Student: The target is an FCD domain protein from Microbacterium: MEHGLVEVHRNGATRVAPLDFDQIRDAIALFGDSWIGSVRHAMPQIREDDVAYLVELTDDMSAAGQARDVLAYGVALRAIAIGFARLEGNALRESVIELLGPQIRRFTQRSGGAFDWTASERSTREIREAIVRRDAVQTRAALVILFDDVLPGVVDRTAARGR

The starting binder is a nanobody, numbered sequentially along its chain rather than by an antibody scheme: QVQLVEYGGGSVQAGGYLRLSCVASGSISIIYDMGWYRQAPGKERELVASINVLGRTKYADSVKGRFTISRDNAKNTVYLQMNSLKPEDTAVYYCAATEILRTDPDYWGQGTQVTVSS

Backbone model:
């Protein structure tokens, strides 16, 4: 029921439309499913240089979390997901992940106070360690926790605050 | 289909400063790193500085402490502040952009001349 991203006031001023939290939940779920689905296809393709590259991205994500910078955290998260889709070689999956990025970015722009940074940093460490080990099962397990528990919790807390 | 346009080149005396900027347009969502390379006459093109979308930077040893790269993701623009310029910094400076998981630039600007005179 909350749909769209821009709304115009009667006095001519432009305002940002209210967030559609059901749409945001759906976007997070699809983003997570798409990334999780890429892991088993990407991991057999992964090379030493790819591991180093993705580990640097997880270090960037951890630094963002330690700074409590939700926007930088979201940028790093999306970059890692795109990296997996590129390793997989699936241009359609990459397009799906990119399509969802703007909704996730707009949500992160407004949700900083609702983040559980302890849980988010734990997920980041688990993803990093799984990538170092090239462990597809551990990577998927860490992503399931992030996208089924941690990030939906942020959405729920944000929605409770804005109602 | 990324296009890169450099601004800010020119001539300056040793000890001076210049600020270069590079504006990216087109399919920029796939660009992860942007940076500056330079090529002096008779020399190979070399990395000067790069910055990723999160602000992580890399510098050539020859410019550390004198040059600063920065990025404005909202404007898709990368800046190179060049201080304490030396005649050895004279070169054509190229903006470059690299897609995620690539190590070599995928896109190049046209280049801008920087000349540092004694």
């Amino acid at each position: 029921m909350e749909h769209g991203l821009v709304e115009v006031h009667r006095n001519g001023a432009t305002r940002v439309a209210p967030l559609d939290f059901d749409q945001i939940r759906d976007a997070i779920a699809l983003f997570g499913d798409s990334w999780i689905g890429s892991v088993r296809h990407a991991m057999p393709q992964i090379r030493e240089d790819d591991v180093a590259y993705l580990v640097e991205l997880t270090d960037d994500m951890s630094a963002a979390g330690q700074a409590r910078d939700v926007l930088a955290y979201g940028v790093a998260l999306r970059a890692i997901a795109i990296g997996f889709a590129r390793l997989e070689g699936n241009a359609l999956r990459e397009s799906v992940i990119e399509l969802l990025g703007p909704q996730i970015r707009r949500f992160t722009q407004r949700s900083g106070g609702a983040f559980d940074w302890t849980a988010s940093e734990r997920s980041t460490r688990e993803i990093r360690e799984a990538i170092v080990r090239r462990d597809a099962v551990q990577t998927r397990a860490a992503l399931v926790i992030l996208f089924d528990d941690v990030l939906p919790g942020v959405v729920d807390r944000t929605a409770a605050r804005g109602r | 289909q990324v296009q890169l346009v450099e601004y800010g080149g020119g001539s300056v005396q040793a000890g001076g400063y210049l600020r270069l900027s590079c504006v990216a347009s087109g399919s920029i969502s796939i660009i992860y790193d942007m940076g500056w390379y330079r090529q002096a006459p008779g020399k190979e093109r070399e990395l000067v500085a790069s910055i990723n979308v999160l602000g992580r930077t890399k510098y050539a040893d020859s410019v550390k402490g004198r040059f600063t790269i920065s990025r404005d993701n909202a404007k898709n623009t990368v800046y190179l502040q060049m201080n304490s310029l030396k005649p050895e910094d004279t070169a054509v400076y190229y903006c470059a952009a690299t897609e995620i998981l690539r190590t070599d630039p995928d896109y190049w600007g046209q280049g801008t001349q920087v000349t540092v005179s004694s």

How does it sit?

Tutor: All the structures and binding effects here are computed, and none is measured in a laboratory. The nanobody rests against the target's helices. In CDR1, Tyr32 lies on target Tyr53 and Leu57. In CDR2, Asn52 and Arg56 bond to target Asp60, while Val53 and Leu54 cover the area around target Val75.

In CDR3, Glu99 forms a salt bridge with target Arg86, a residue also near the binder's like-charged Arg102. Ile100 meets target Tyr53, Ala79 and Ile82. Leu101 nestles among target Tyr53, Leu54, Gly83 and Leu87, its backbone hydrogen-bonded to that tyrosine.

Student: What happens with tryptophan in place of the binder's Leu101?

Tutor: It is far inferior by the score. Leucine fits a mostly nonpolar pocket, whereas tryptophan leaves the binder without a reliable pose. The double ring is probably too bulky, so the starting sequence remains the working design.

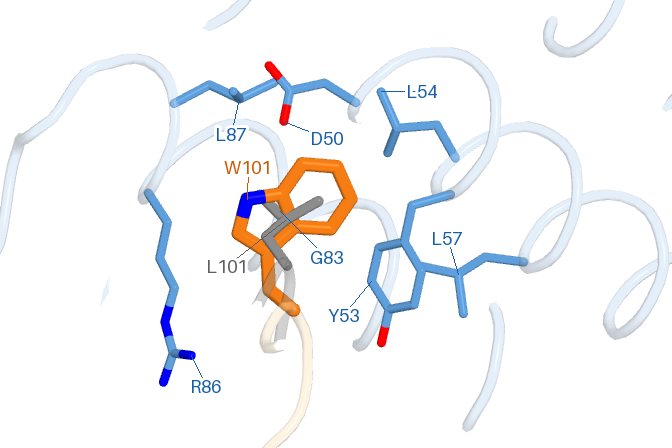
Tryptophan in place of Leu101 near target Tyr53, Leu54 and Leu87, with the old side chain gray, the new one orange and target residues blue. Only one of the repeated predictions is pictured each time, with dashes for its possible hydrogen bonds; only those that persist from model to model count as bonds in the text.

Student: And glutamine in place of Leu101?

Tutor: That is predicted to diminish binding greatly, and leucine stays. Again no trustworthy pose emerges. Glutamine is near leucine in size, so the likely cost is burying a polar amide beside the target's leucines.

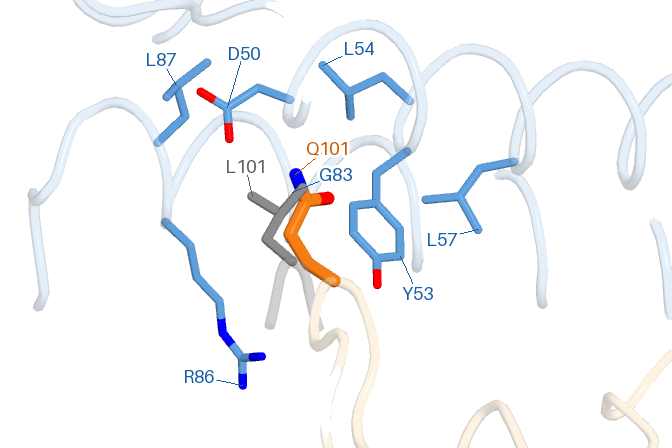
Glutamine in place of Leu101, with target Tyr53, Leu54, Gly83 and Leu87.

Student: What about valine in place of the binder's Leu54?

Tutor: This substitution is superior by the score and enters the working design. Valine keeps leucine's contacts with target Asp60, Val75 and Ala76 but lets go of Ala72. Elsewhere, binder Arg102 is no longer close to target Arg86. A compact side chain may seat CDR2 more comfortably and ease that repulsion, though this is an inference.

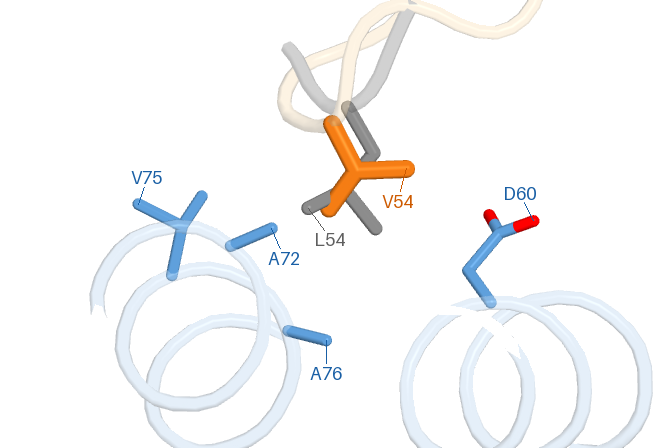
Valine in place of binder Leu54, with target Asp60, Ala72, Val75 and Ala76.

Student: How does arginine in place of Leu101 fare?

Tutor: Predicted binding diminishes sharply, so it is dropped. Leucine's snug contacts give way to an uncertain placement of the binder. A positive charge plausibly suits neither the greasy pocket nor nearby target Arg86.

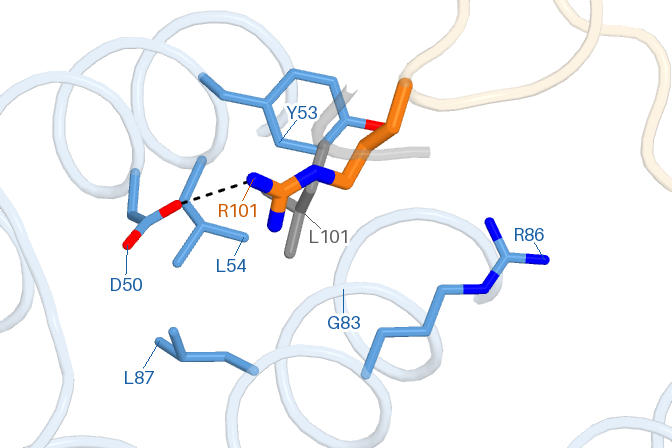
Arginine in place of Leu101, with target Tyr53, Leu54, Arg86 and Leu87.

Student: Suppose the binder has asparagine in place of Val54 and lysine in place of Arg56.

Tutor: The pair is much inferior by the score and is set aside. Valine covers target Val75 and Ala76, and arginine forms salt bridges with target Glu56 and Asp60, but the variant has no dependable pose. Asparagine may be too polar, or lysine less able to span two carboxylates. This step cannot separate the two.

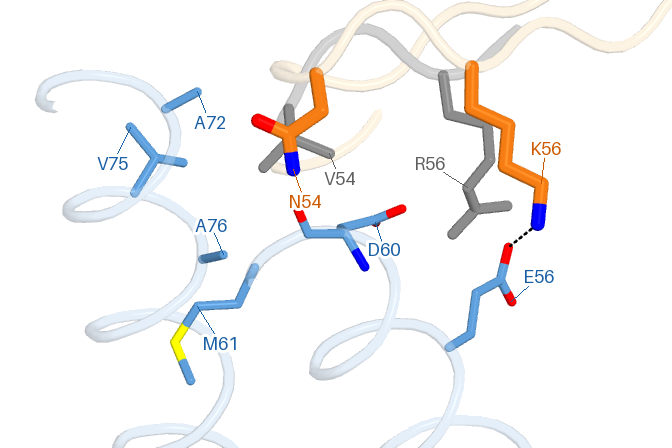
Asparagine and lysine in place of Val54 and Arg56, with target Glu56, Asp60, Val75 and Ala76.

Student: What of glycine in place of Ile30, together with methionine in place of Leu101?

Tutor: Together they are predicted to boost binding, and both are carried forward. Isoleucine only grazes target Arg86 and Glu98, and glycine grazes just Arg86. Methionine keeps leucine's four partners, reaches target Asp50 as well, and restores the backbone hydrogen bond to target Tyr53 seen at the start. Its flexible nonpolar chain may fit better, but glycine could equally contribute.

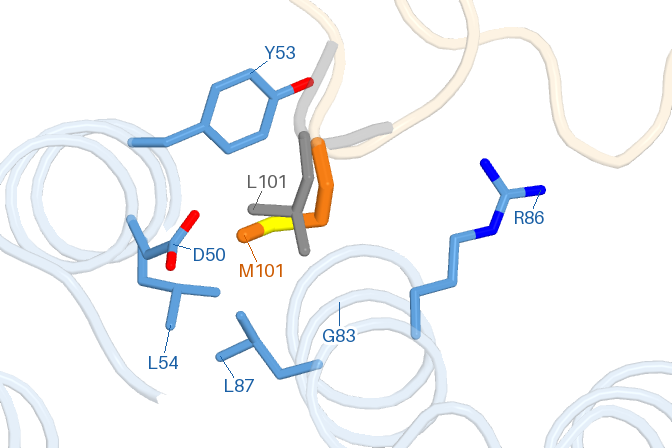
Methionine in place of Leu101, with target Asp50, Tyr53, Leu54, Gly83 and Leu87.

Student: And lysine in place of Met101?

Tutor: By the score it is far inferior, so methionine stays. The binder shifts, and lysine lies outside the pocket against target Glu98, its backbone bonded to target Arg86. Lysine is as slender as methionine, which points to charge as the problem.

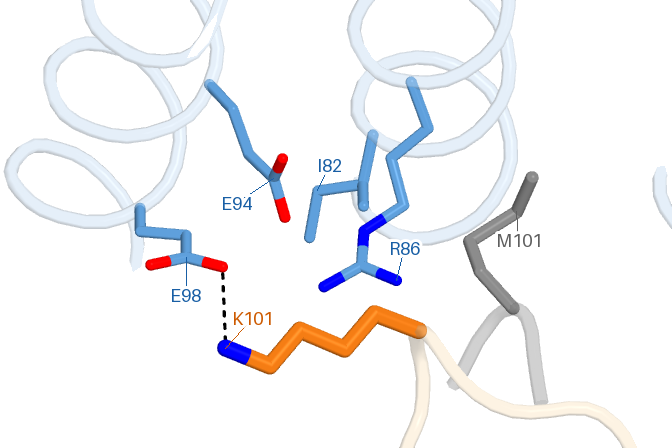
Lysine in place of Met101 near target Arg86 and Glu98, with the old binder laid onto the new pose.

Student: What does glycine in place of the binder's Arg102 do?

Tutor: It is predicted to diminish binding and is not kept. Both residues only brush target Tyr53, so the contacts don't explain the loss. Glycine might make CDR3 too flexible.

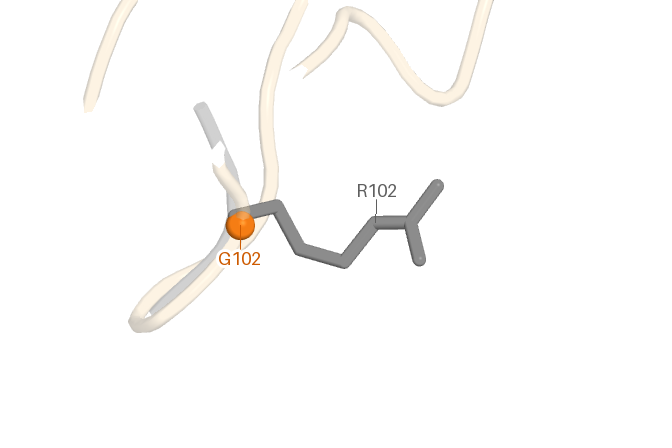
Glycine in place of Arg102, with no target residue close enough to be drawn.

Student: How about aspartate in place of Ile100 with tyrosine in place of Met101?

Tutor: That combination is heavily inferior by the score, and neither is retained. The binder changes position. Aspartate trades isoleucine's contacts with target Ala79 and Ile82 for Val75 and a salt bridge to Arg78, while tyrosine leaves the pocket for target Ile82 and Glu98. Binder Glu99 loses its bridge to target Arg86. Binder residues 32, 53 and 54 gain contacts, apparently too little compensation, and either substitution could be responsible.

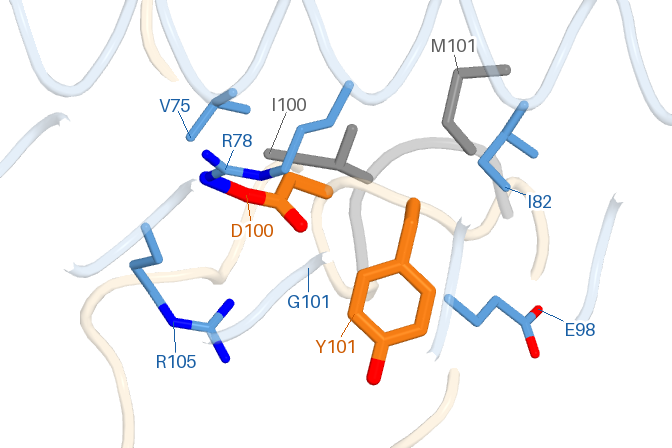
Aspartate and tyrosine in place of Ile100 and Met101 near target Val75, Arg78, Ile82 and Glu98, with the old binder laid onto the new pose.

Student: And isoleucine in place of the binder's Thr98?

Tutor: It is about level by the score, so threonine stays. Neither residue touches the target consistently. A hydrogen bond appears between binder Ser29 and target Glu98, without a clear benefit.

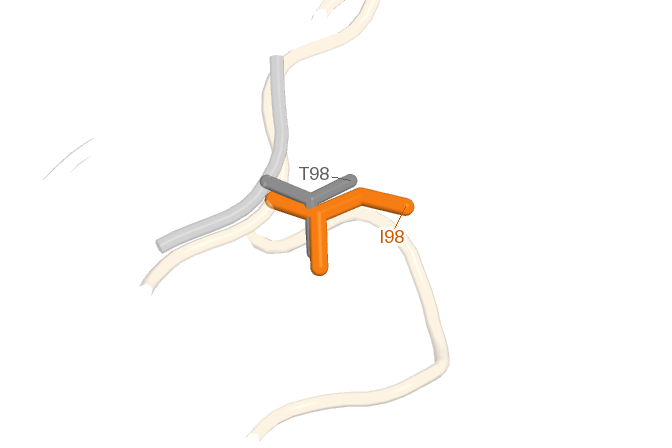
Isoleucine in place of Thr98, with no target residue near enough to show.

Student: What follows from methionine in place of Glu99?

Tutor: Binding is predicted to diminish, and the working design keeps glutamate. Methionine still leans on target Arg86 but cannot form the salt bridge, which suggests that the charge matters. The Ser29 bond appears again without making up the difference.

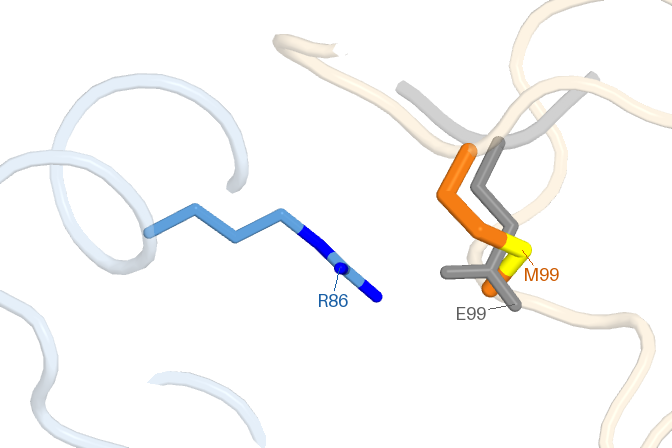
Methionine in place of Glu99, beside target Arg86.

Student: What about valine in place of Met101?

Tutor: The score puts it far below methionine, which stays. Valine loses all the pocket contacts and the backbone bond to target Tyr53, touching only target Arg86. Although nonpolar, it seems too short to reach inside.

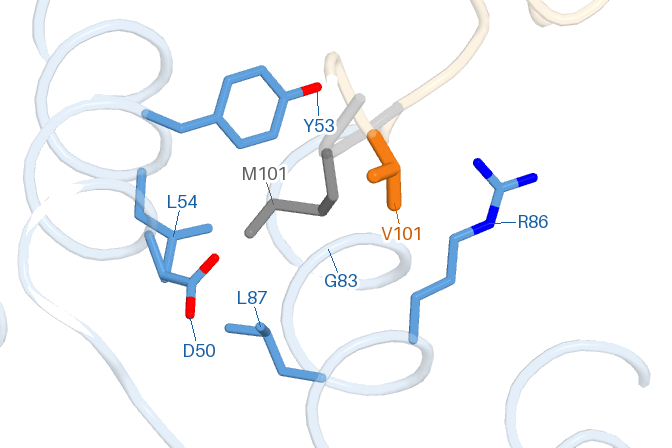
Valine in place of Met101, with target Tyr53, Leu54, Arg86 and Leu87.

Student: And phenylalanine in place of Met101?

Tutor: It is predicted to diminish binding greatly and is discarded. The ring meets the same five target residues as methionine, and the Ser29 bond appears. However, the backbone bond to target Tyr53 goes, and binder Ile100 comes off target Ala79 and Ile82. The rigid ring appears to fit only by displacing its neighbour.

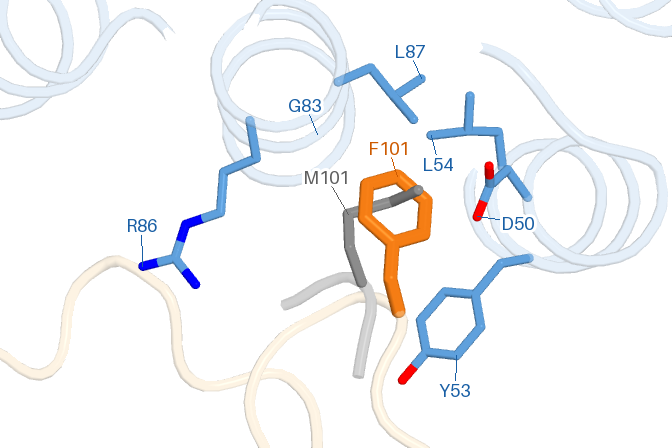
Phenylalanine in place of Met101, with target Asp50, Tyr53, Leu54, Gly83 and Leu87.

Student: How does arginine in place of Ile100 do?

Tutor: It is far inferior by the score, so isoleucine remains. Isoleucine rests on target Ala79 and Ile82 and bonds through its backbone to Arg86, whereas arginine yields no reliable pose. A nonpolar patch flanked by target Arg78 and Arg86 is probably a poor home for a long, positive side chain.

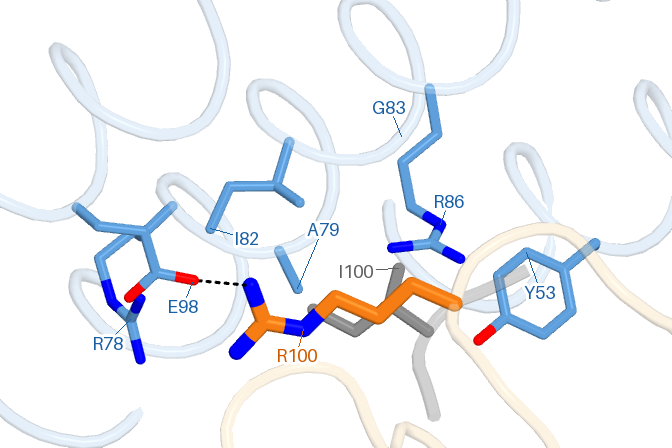
Arginine in place of Ile100, with target Arg78, Ala79, Ile82 and Arg86.

Student: What about asparagine in place of the binder's Tyr32?

Tutor: This is predicted to boost binding greatly, and it joins the working design. Tyrosine lies against target Tyr53, Leu57 and Ala79 and hydrogen-bonds to Asp60. Asparagine replaces all that with a hydrogen bond to target Tyr53. Meanwhile, binder Ser29 bonds to target Glu98, and the backbone of binder Gly30 to target Arg86. Removing the ring may let CDR1 settle closer. The Ser29 bond alone seems insufficient, since it also appears in steps that bring no gain.

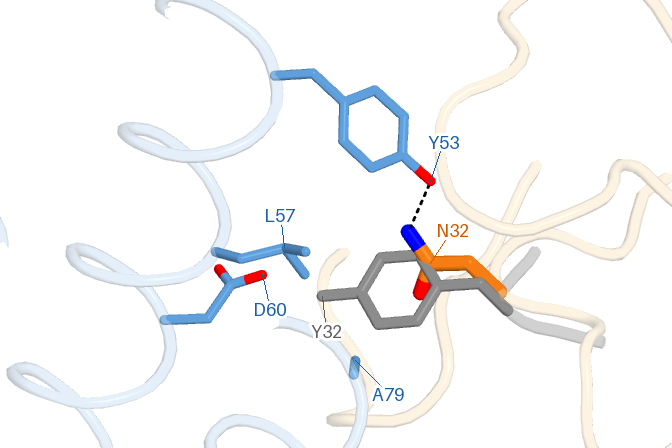
Asparagine in place of Tyr32, with target Tyr53, Leu57, Asp60 and Ala79.

Student: Which design is best overall?

Tutor: The one carrying Gly30, Asn32, Val54 and Met101: QVQLVEYGGGSVQAGGYLRLSCVASGSISGINDMGWYRQAPGKERELVASINVVGRTKYADSVKGRFTISRDNAKNTVYLQMNSLKPEDTAVYYCAATEIMRTDPDYWGQGTQVTVSS

It is far superior to the start by the score, and its interface is predicted with confidence.

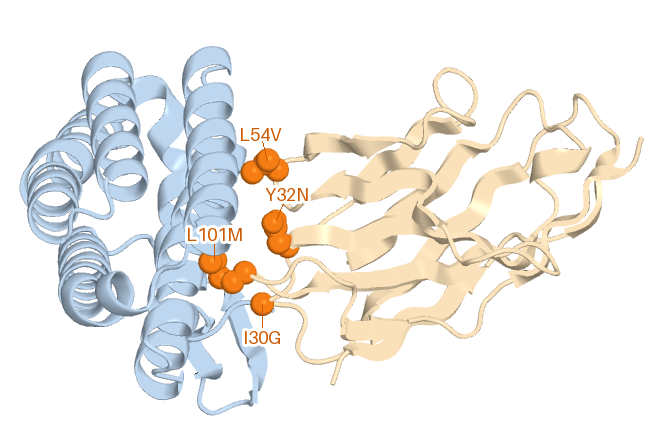
The whole final complex, with the target pale blue, the binder pale orange and side chains that differ from the start as orange spheres.

Student: So what does this target want from a binder?

Tutor: The predictions favor a slim, nonpolar side chain at binder position 101, long enough to reach among target Tyr53, Leu54, Gly83 and Leu87. Methionine and leucine serve, while rings, polar or charged groups and short valine fare badly. Beside it, they favor isoleucine at 100 over target Ala79 and Ile82, and an acid at 99 facing target Arg86.

In CDR2, they favor compact valine at 54 against target Val75 and Ala76. The best design also keeps Asn52 bonded to target Asp60 and Arg56 bridging target Glu56 and Asp60, though neither is tested alone. In CDR1, small, polar asparagine at 32 is preferred to tyrosine, with Ser29 and Gly30 bonding to target Glu98 and Arg86. Avoid charge at 100 or 101, glycine at 102, and extra bulk that adds contacts at its neighbours' expense.